Engineer: The target is a type II toxin-antitoxin system RelE/ParE family toxin from Bacteroidota: MAYKVVITDSAERELKRLPAKMQDRIFEKIENLAEEPKPPGHKKLKNYTLRGIDADDYFRIRVGDYRVIYSIENEQITIFILKIAHRKDVY

The starting nanobody is: QVQLVESGGGLVQPGGSLRLSCAASGFIFRFSAMNWVRQPPGKGLEWVSDINNKGNSTTYADSVEGRFTIIRDNDKKMVYLQMTSLKTEDTAVYYCARGYPFSASGGGLYGLKYEGQGTQVTVSS

Here is the predicted structure of the unmutated complex.
């Protein structure tokens, strides 16, 4: 069953600032989450929080030097893309 | 700021054709599924069609399938609705709406975001 993918306004703004080629690479990886929410190379984050976000668990995938932080909401069959940042700015 | 601006509506006779346009700005258009919805006089919103972000998957409400075609141009950030064989029951205000960025076609999603002012289509003898 394919998940719905929703990008937050803040994550979309972060994505808009990246070069178009990196935008496309990140978008492709995000698309794959709809079919496989926990793909090879995902990581469940421990003790991670984001201001203004109330998710049970946070996950990340890597795209080059960038990280995509997301949550999986199984009752809504929805993945929320919460943050897109350079690896040095994630933690 | 997200904006969707519909245009191209008008008065047309039954059997006629019309093409609606939607100009989009304020979001990464090439990542968003796009939709047409309509509101007939005195009735609620009715979903008409959607198209995925790449433009290679489309769906249609049963009432318009075979007569309407949804098209997008990602370079110009435009969505179109080519309407043919128009019927009086197609009379409505037509809106384009942003869907979830990665929603596969499969239509009927309620909760679409950012409707514009719409464009009136009137099909009358």
């Amino acid at each position: 069953m394919a998940y719905k993918v929703v990008i937050t306004d803040s994550a979309e703004r972060e994505l808009k600032r990246l070069p178009a080629k990196m935008q496309d690479r990140i978008f492709e990886k995000i698309e794959n989450l709809a079919e496989e929410p926990k793909p090879p190379g995902h990581k469940k984050l421990k003790n991670y929080t984001l201001r203004g976000i109330d998710a049970d668990d946070y996950f990340r995938i890597r795209v080059g030097d960038y990280r995509v932080i997301y949550s999986i909401e199984n009752e809504q069959i929805t993945i929320f893309i919460l943050k897109i940042a350079h690896r040095k700015d994630v933690y | 700021q997200v904006q969707l601006v519909e245009s191209g509506g008008g008065l047309v006779q039954p059997g006629g054709s019309l093409r609606l346009s939607c100009a989009a700005s304020g979001f990464i258009f090439r990542f968003s599924a796009m939709n047409w919805v309509r509101q007939p006089p005195g009735k609620g919103l009715e979903w008409v069609s959607d198209i995925n972000n790449k433009g290679n998957s489309t769906t249609y409400a049963d009432s318009v399938e075979g007569r309407f075609t949804i098209i997008r141009d990602n370079d110009k950030k435009m969505v179109y609705l080519q309407m043919t064989s128009l019927k009086t029951e197609d009379t409505a205000v037509y809106y384009c709406a942003r869907g979830y960025p990665f929603s596969a076609s499969g239509g009927g999603l309620y909760g679409l975001k950012y409707e514009g002012q719409g464009t009136q289509v009137t099909v009358s003898s």

Analyst: All structures and binding effects here are model predictions, so experiments might show something different.

Engineer: Numbering each chain sequentially, if the binder had threonine in place of Phe31, leucine in place of Asn53 and valine in place of Pro101, would binding suffer?

Analyst: Yes, predicted binding suffers badly. Phe31 originally rests against the target's helical residues Leu15, Gln23 and Phe27, while Asn53 meets target Phe27 and Pro101 meets target Ile7. The variant cannot be placed reliably, and no single replacement can be blamed.

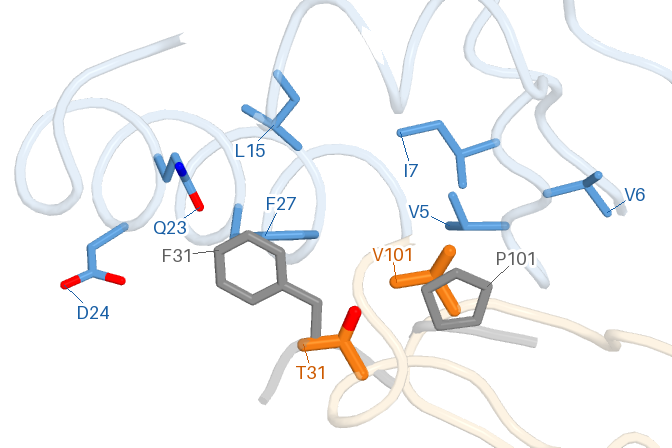
Valine in place of Pro101 and threonine in place of Phe31 near target Ile7 and Phe27, with old side chains gray, new ones orange and target residues blue. Throughout, dashed lines are the polar contacts of just the one model drawn; the description keeps to bonds found in a majority of the models.

Engineer: With tyrosine in place of Ile28 and isoleucine in place of Phe31, which way does binding move?

Analyst: Sharply downward, in the prediction. Ile28 lies against target Leu15 and Lys16, sharing Leu15 with Phe31. Afterward, no dependable binding position emerges, suggesting that this patch needs a particular shape as well as hydrophobicity.

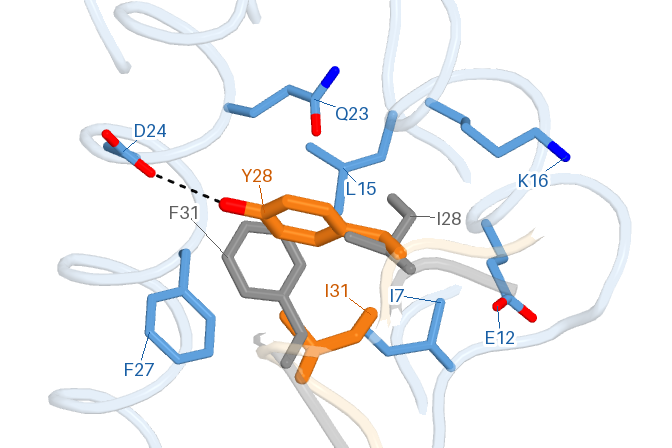
Tyrosine in place of Ile28 and isoleucine in place of Phe31, near target Leu15, Lys16 and Phe27.

Engineer: Any penalty from tryptophan in place of Ile28 and isoleucine in place of both Tyr100 and Phe102?

Analyst: Yes, a large predicted penalty. Tyr100 covers the target's strand residues Lys4 and Val6, and Phe102 touches its Val5, Phe27, Ile30 and Glu31. Losing both rings while enlarging binder position 28 may spoil the fit, but the new contacts are uncertain.

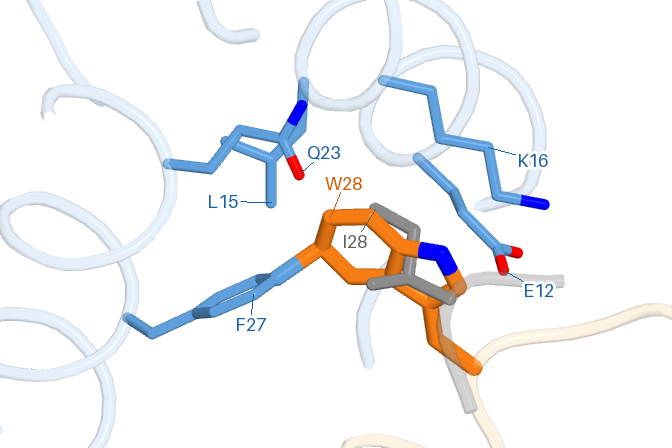
Tryptophan in place of Ile28, near target Glu12, Leu15 and Lys16.

Engineer: Is valine in place of Phe102, with proline in place of Ala104 and serine in place of Gly108, better, worse or the same?

Analyst: Better, as modelled, and it becomes the current lead. Val102 keeps contact with target Val5 and Phe27 and adds a backbone-to-backbone hydrogen bond with Val5. A smaller side chain may let the main chain approach that strand. Binder positions 104 and 108 make no lasting contact before or after, though they could contribute by shaping the loop.

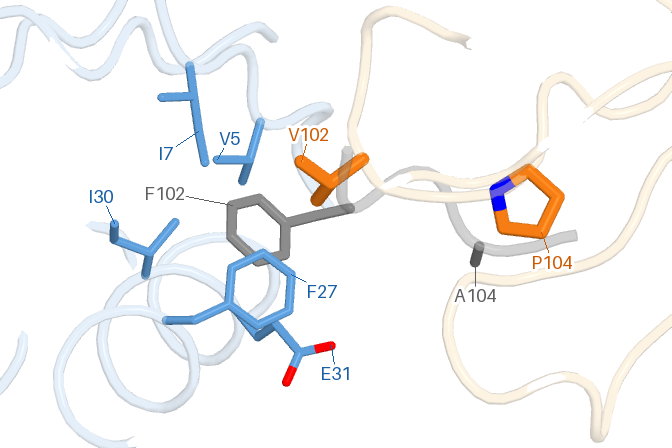
Valine in place of Phe102 and proline in place of Ala104, with target Val5 and Phe27.

Engineer: Would binding suffer with isoleucine in place of Phe31, valine in place of Asn53 and leucine in place of Tyr100?

Analyst: Yes, it is predicted to suffer greatly. In the current lead, Asn53 only grazes the target, whereas Phe31 sits against its helices and Tyr100 against its Val6. The variant has no trustworthy placement, perhaps because branched side chains cannot reproduce those broad aromatic faces.

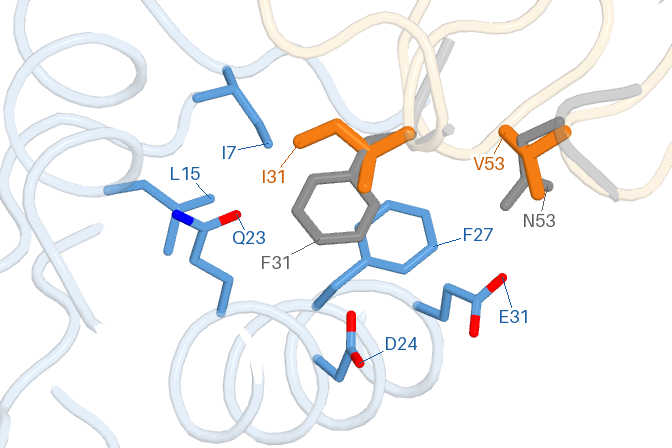
Isoleucine in place of Phe31 and valine in place of Asn53, near target Leu15, Phe27 and Glu31.

Engineer: Which direction does binding take with aspartate in place of Gly26 and isoleucine in place of Asn53?

Analyst: Computed binding falls steeply. Asp26 trades glycine's backbone hydrogen bond to target Lys16 for a salt bridge, and Ile53 settles against target Phe27. These contacts look favorable and don't explain the loss, although the binder also shifts on the target.

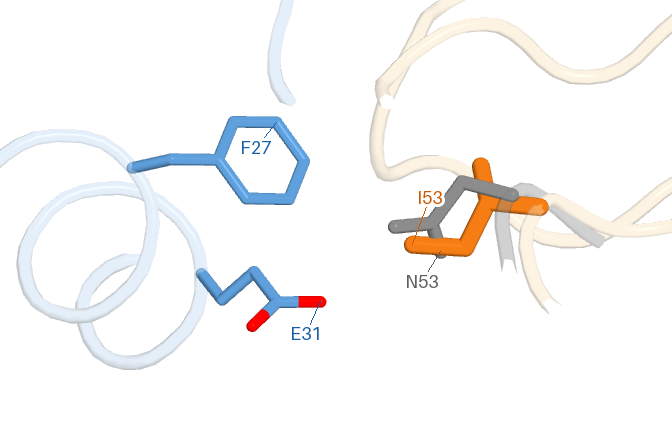
Isoleucine in place of Asn53, near target Phe27 and Glu31.

Engineer: Any cost to tyrosine in place of Ile28 and lysine in place of Arg98?

Analyst: Yes, a heavy one is expected. Ile28 nestles against target Glu12, Leu15 and Lys16, with a backbone hydrogen bond to Glu12, while Arg98 forms a salt bridge with that glutamate. Lysine preserves the charge, yet the complex becomes uncertain. Its shorter reach or tyrosine's bulk could be responsible.

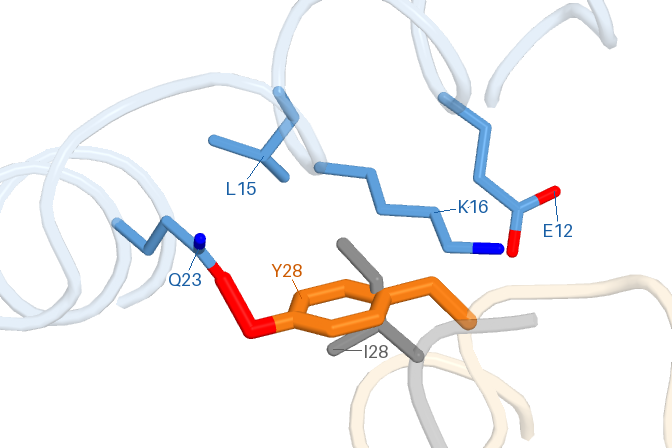
Tyrosine in place of Ile28, near target Glu12, Leu15 and Lys16.

Engineer: How does tyrosine in place of Ser32, with arginine in place of Lys54, compare with the current lead?

Analyst: It is predicted to bind better, so both replacements carry forward. Neither old residue holds a steady contact in the outgoing lead. Tyr32 now leans on target Glu12 and hydrogen-bonds to it, and Arg54 forms a salt bridge with target Glu31, as Lys54 does in the starting design. Longer reach plausibly helps at both sites.

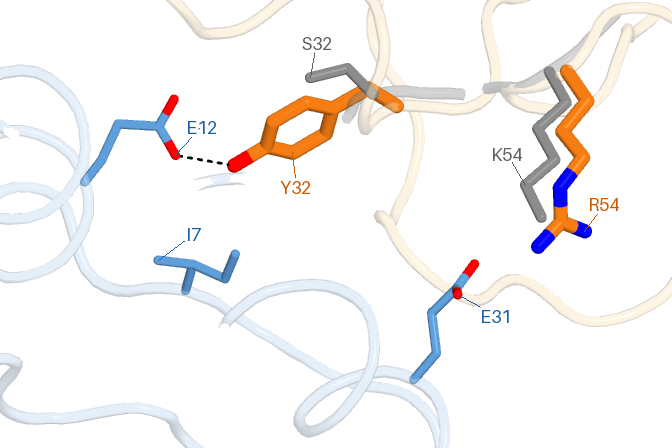
Tyrosine in place of Ser32 and arginine in place of Lys54, near target Glu12 and Glu31.

Engineer: With leucine in place of both Arg30 and Phe31, would binding suffer?

Analyst: Yes, severely, according to the prediction. Arg30 hydrogen-bonds to target Gln23 and pairs with the charge of target Asp24. Leucine can do neither and touches target Phe27 instead. Leu31 meets target Ile7 and Phe27 but leaves Leu15 and Gln23. Gains elsewhere, including a hydrogen bond from Asn53 to target Glu31, apparently cannot compensate.

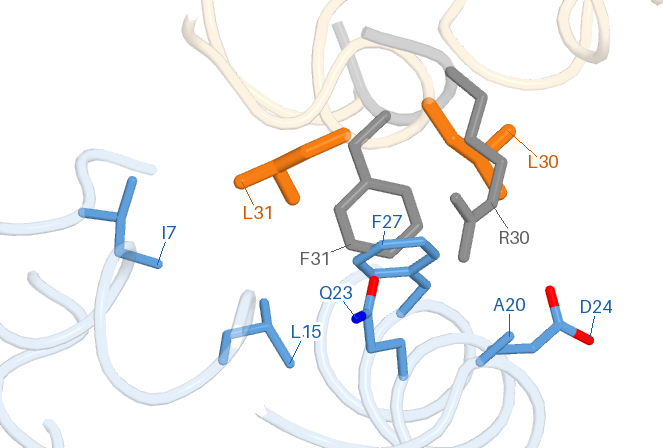
Leucine in place of Arg30 and Phe31, near target Gln23, Asp24 and Phe27.

Engineer: Which way does binding go with serine in place of Asn56 and glutamate in place of Tyr110?

Analyst: Predicted binding stays about level, and the current lead stands. Binder position 56 has no stable contact either way. Glu110 forms a salt bridge with target Lys4, where tyrosine has no steady partner. The cost of stripping water from the charges may offset that attraction.

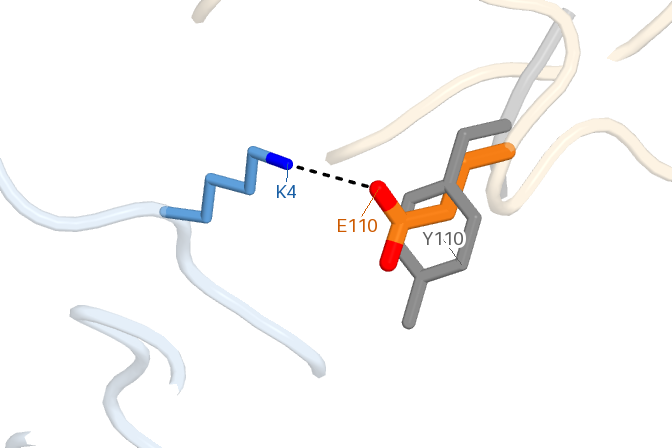
Glutamate in place of Tyr110, near target Lys4.

Engineer: Any penalty from phenylalanine in place of Ser105, again with glutamate in place of Tyr110?

Analyst: None; it's a predicted bonus, and this becomes the current lead. Glu110 again pairs with target Lys4, and Val102 regains its backbone hydrogen bond to target Val5. Neither serine nor phenylalanine at binder position 105 steadily touches the target. Since the previous step also includes Glu110, Phe105 may help indirectly, through loop shape.

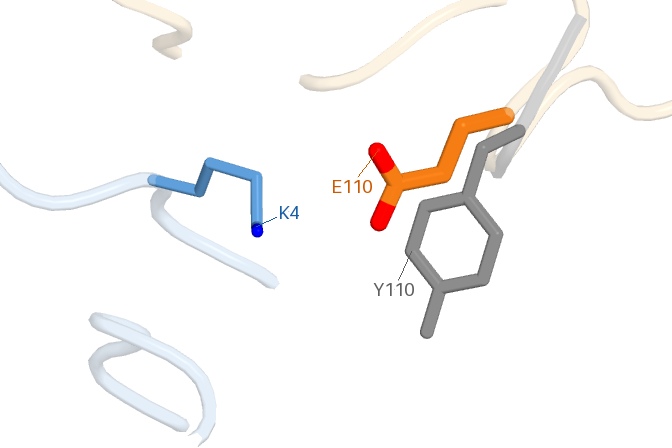
Glutamate in place of Tyr110, beside target Lys4.

Engineer: Is serine in place of Ala33, with threonine in place of Asn56, better, worse or the same?

Analyst: Worse, as computed. Neither position engages the target before or after, so the effect is probably indirect. Despite some new contacts elsewhere, Val102 loses its backbone bond and packing with target Val5, and Pro104 loses contact with target Lys4.

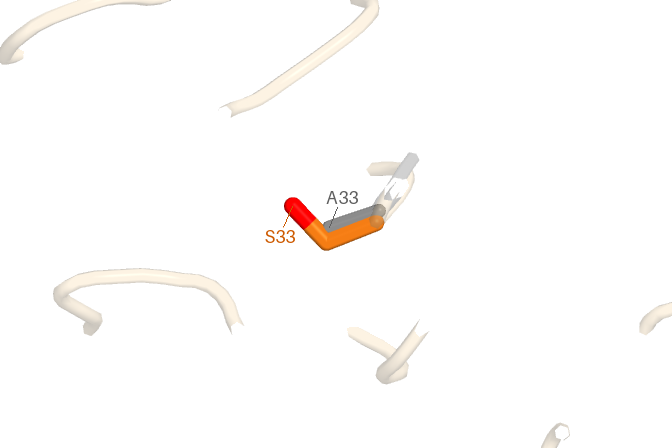
Serine in place of Ala33, with no target residue close enough to draw.

Engineer: Would binding suffer with glutamate in place of Ile28 and threonine in place of Tyr100?

Analyst: Yes, the modelled loss is large, and no convincing complex forms. Glutamate would bring negative charge beside target Glu12 and hydrophobic Leu15, while threonine would offer target Lys4 and Val6 less surface. Either could matter.

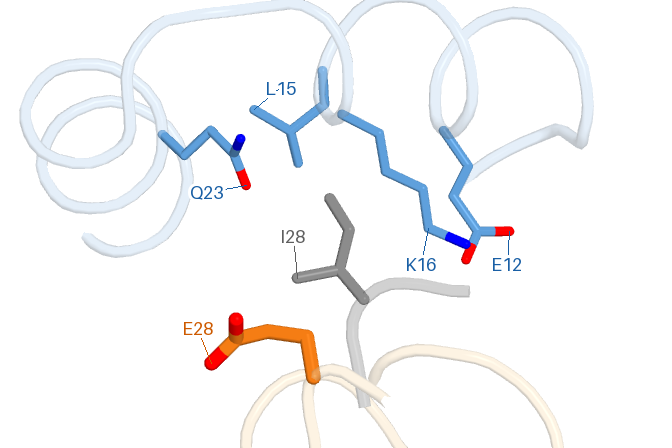
Glutamate in place of Ile28, near target Glu12, Leu15 and Lys16.

Engineer: Where does binding head with methionine in place of both Ile28 and Phe31, and lysine in place of Tyr100?

Analyst: Far downward, by prediction, with the binder's position unresolved. Flexible methionines may fit around target Leu15 less snugly than the originals, and lysine would put a like charge near target Lys4.

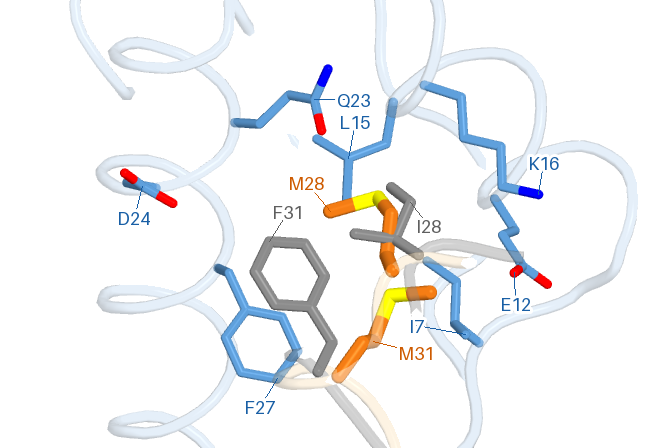
Methionine in place of Ile28 and Phe31, near target Leu15, Lys16 and Phe27.

Engineer: Any penalty from isoleucine in place of Gly26 and glutamate in place of Tyr100?

Analyst: Yes, a large computed one. Ile26 makes a backbone hydrogen bond to target Lys16, which Gly26 now only brushes, and Glu100 still lies against target Lys4 and Val6. The contacts don't account for the drop; glycine's backbone freedom or tyrosine's ring may be missed.

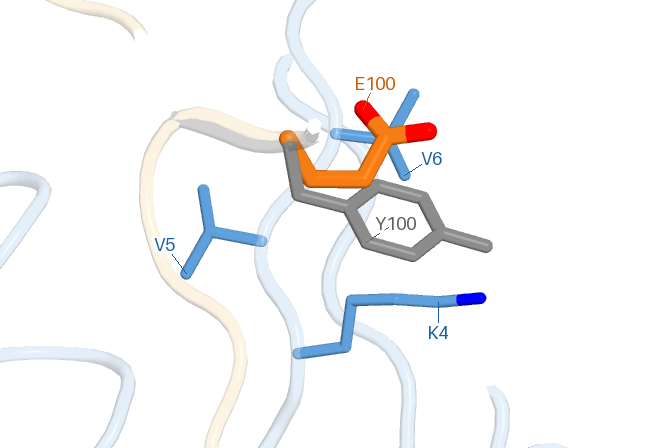
Glutamate in place of Tyr100, near target Lys4, Val5 and Val6.

Engineer: Is alanine in place of Pro101, with isoleucine in place of Val102, better or worse than the current lead, or the same?

Analyst: Worse, in the prediction. Pro101 touches target Ile7 and Phe27; alanine loses Phe27 but adds a backbone hydrogen bond with target Val5. Ile102 keeps valine's contacts and also reaches target Ile30. Losing proline's rigidity, or crowding from isoleucine, might outweigh those gains.

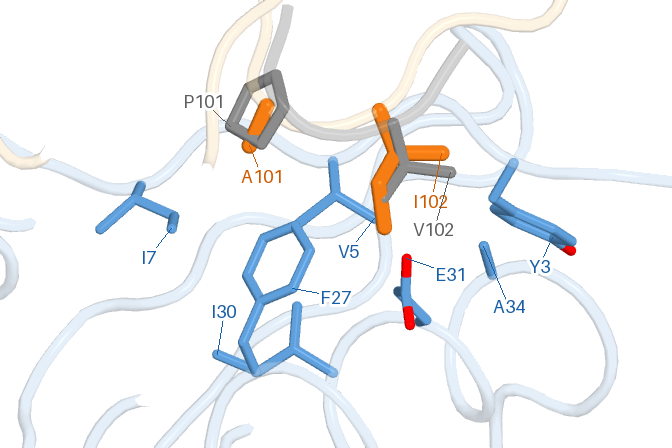
Alanine in place of Pro101 and isoleucine in place of Val102, near target Val5, Ile7, Phe27 and Ile30.

Engineer: Which design is best overall?

Analyst: The current lead, carrying Tyr32, Arg54, Val102, Pro104, Phe105, Ser108 and Glu110. It is predicted to bind far better than the start, with a confidently modelled interface: QVQLVESGGGLVQPGGSLRLSCAASGFIFRFYAMNWVRQPPGKGLEWVSDINNRGNSTTYADSVEGRFTIIRDNDKKMVYLQMTSLKTEDTAVYYCARGYPVSPFGGSLEGLKYEGQGTQVTVSS

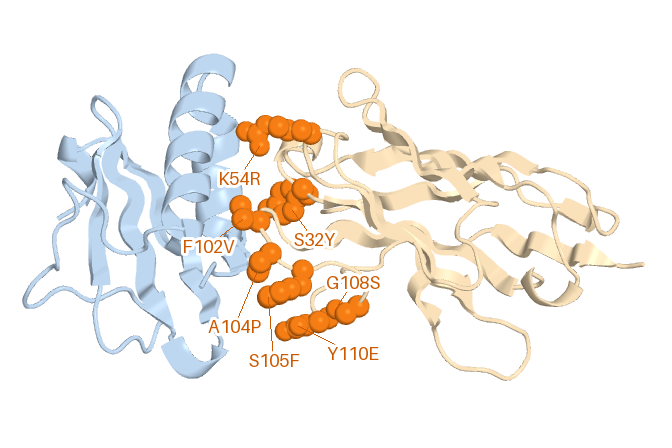
The final complex, with the target pale blue, the binder pale orange and side chains that differ from the start as orange spheres.

Engineer: What does this target want from a binder?

Analyst: Along the target's helices, the predictions favor branched Ile28 and aromatic Phe31 over its Leu15, with Phe31 also reaching its Phe27. Around them, they favor long polar partners for the target's acids: Arg30 for Asp24, Tyr32 for Glu12 and Arg54 for Glu31.

Along the target's strand, they favor aromatic Tyr100 over its Lys4 and Val6, rigid Pro101 against its Ile7, and compact Val102 with a backbone bond to its Val5. Pro104 covers target Ala2 through Lys4, and acidic Glu110 complements that lysine.

They argue against reshaping binder Ile28, removing the rings at 31, 100 or 101, or giving up Gly26 or Arg30, even when new contacts appear. Because every replacement comes in a combination, each preference for a single position remains an inference.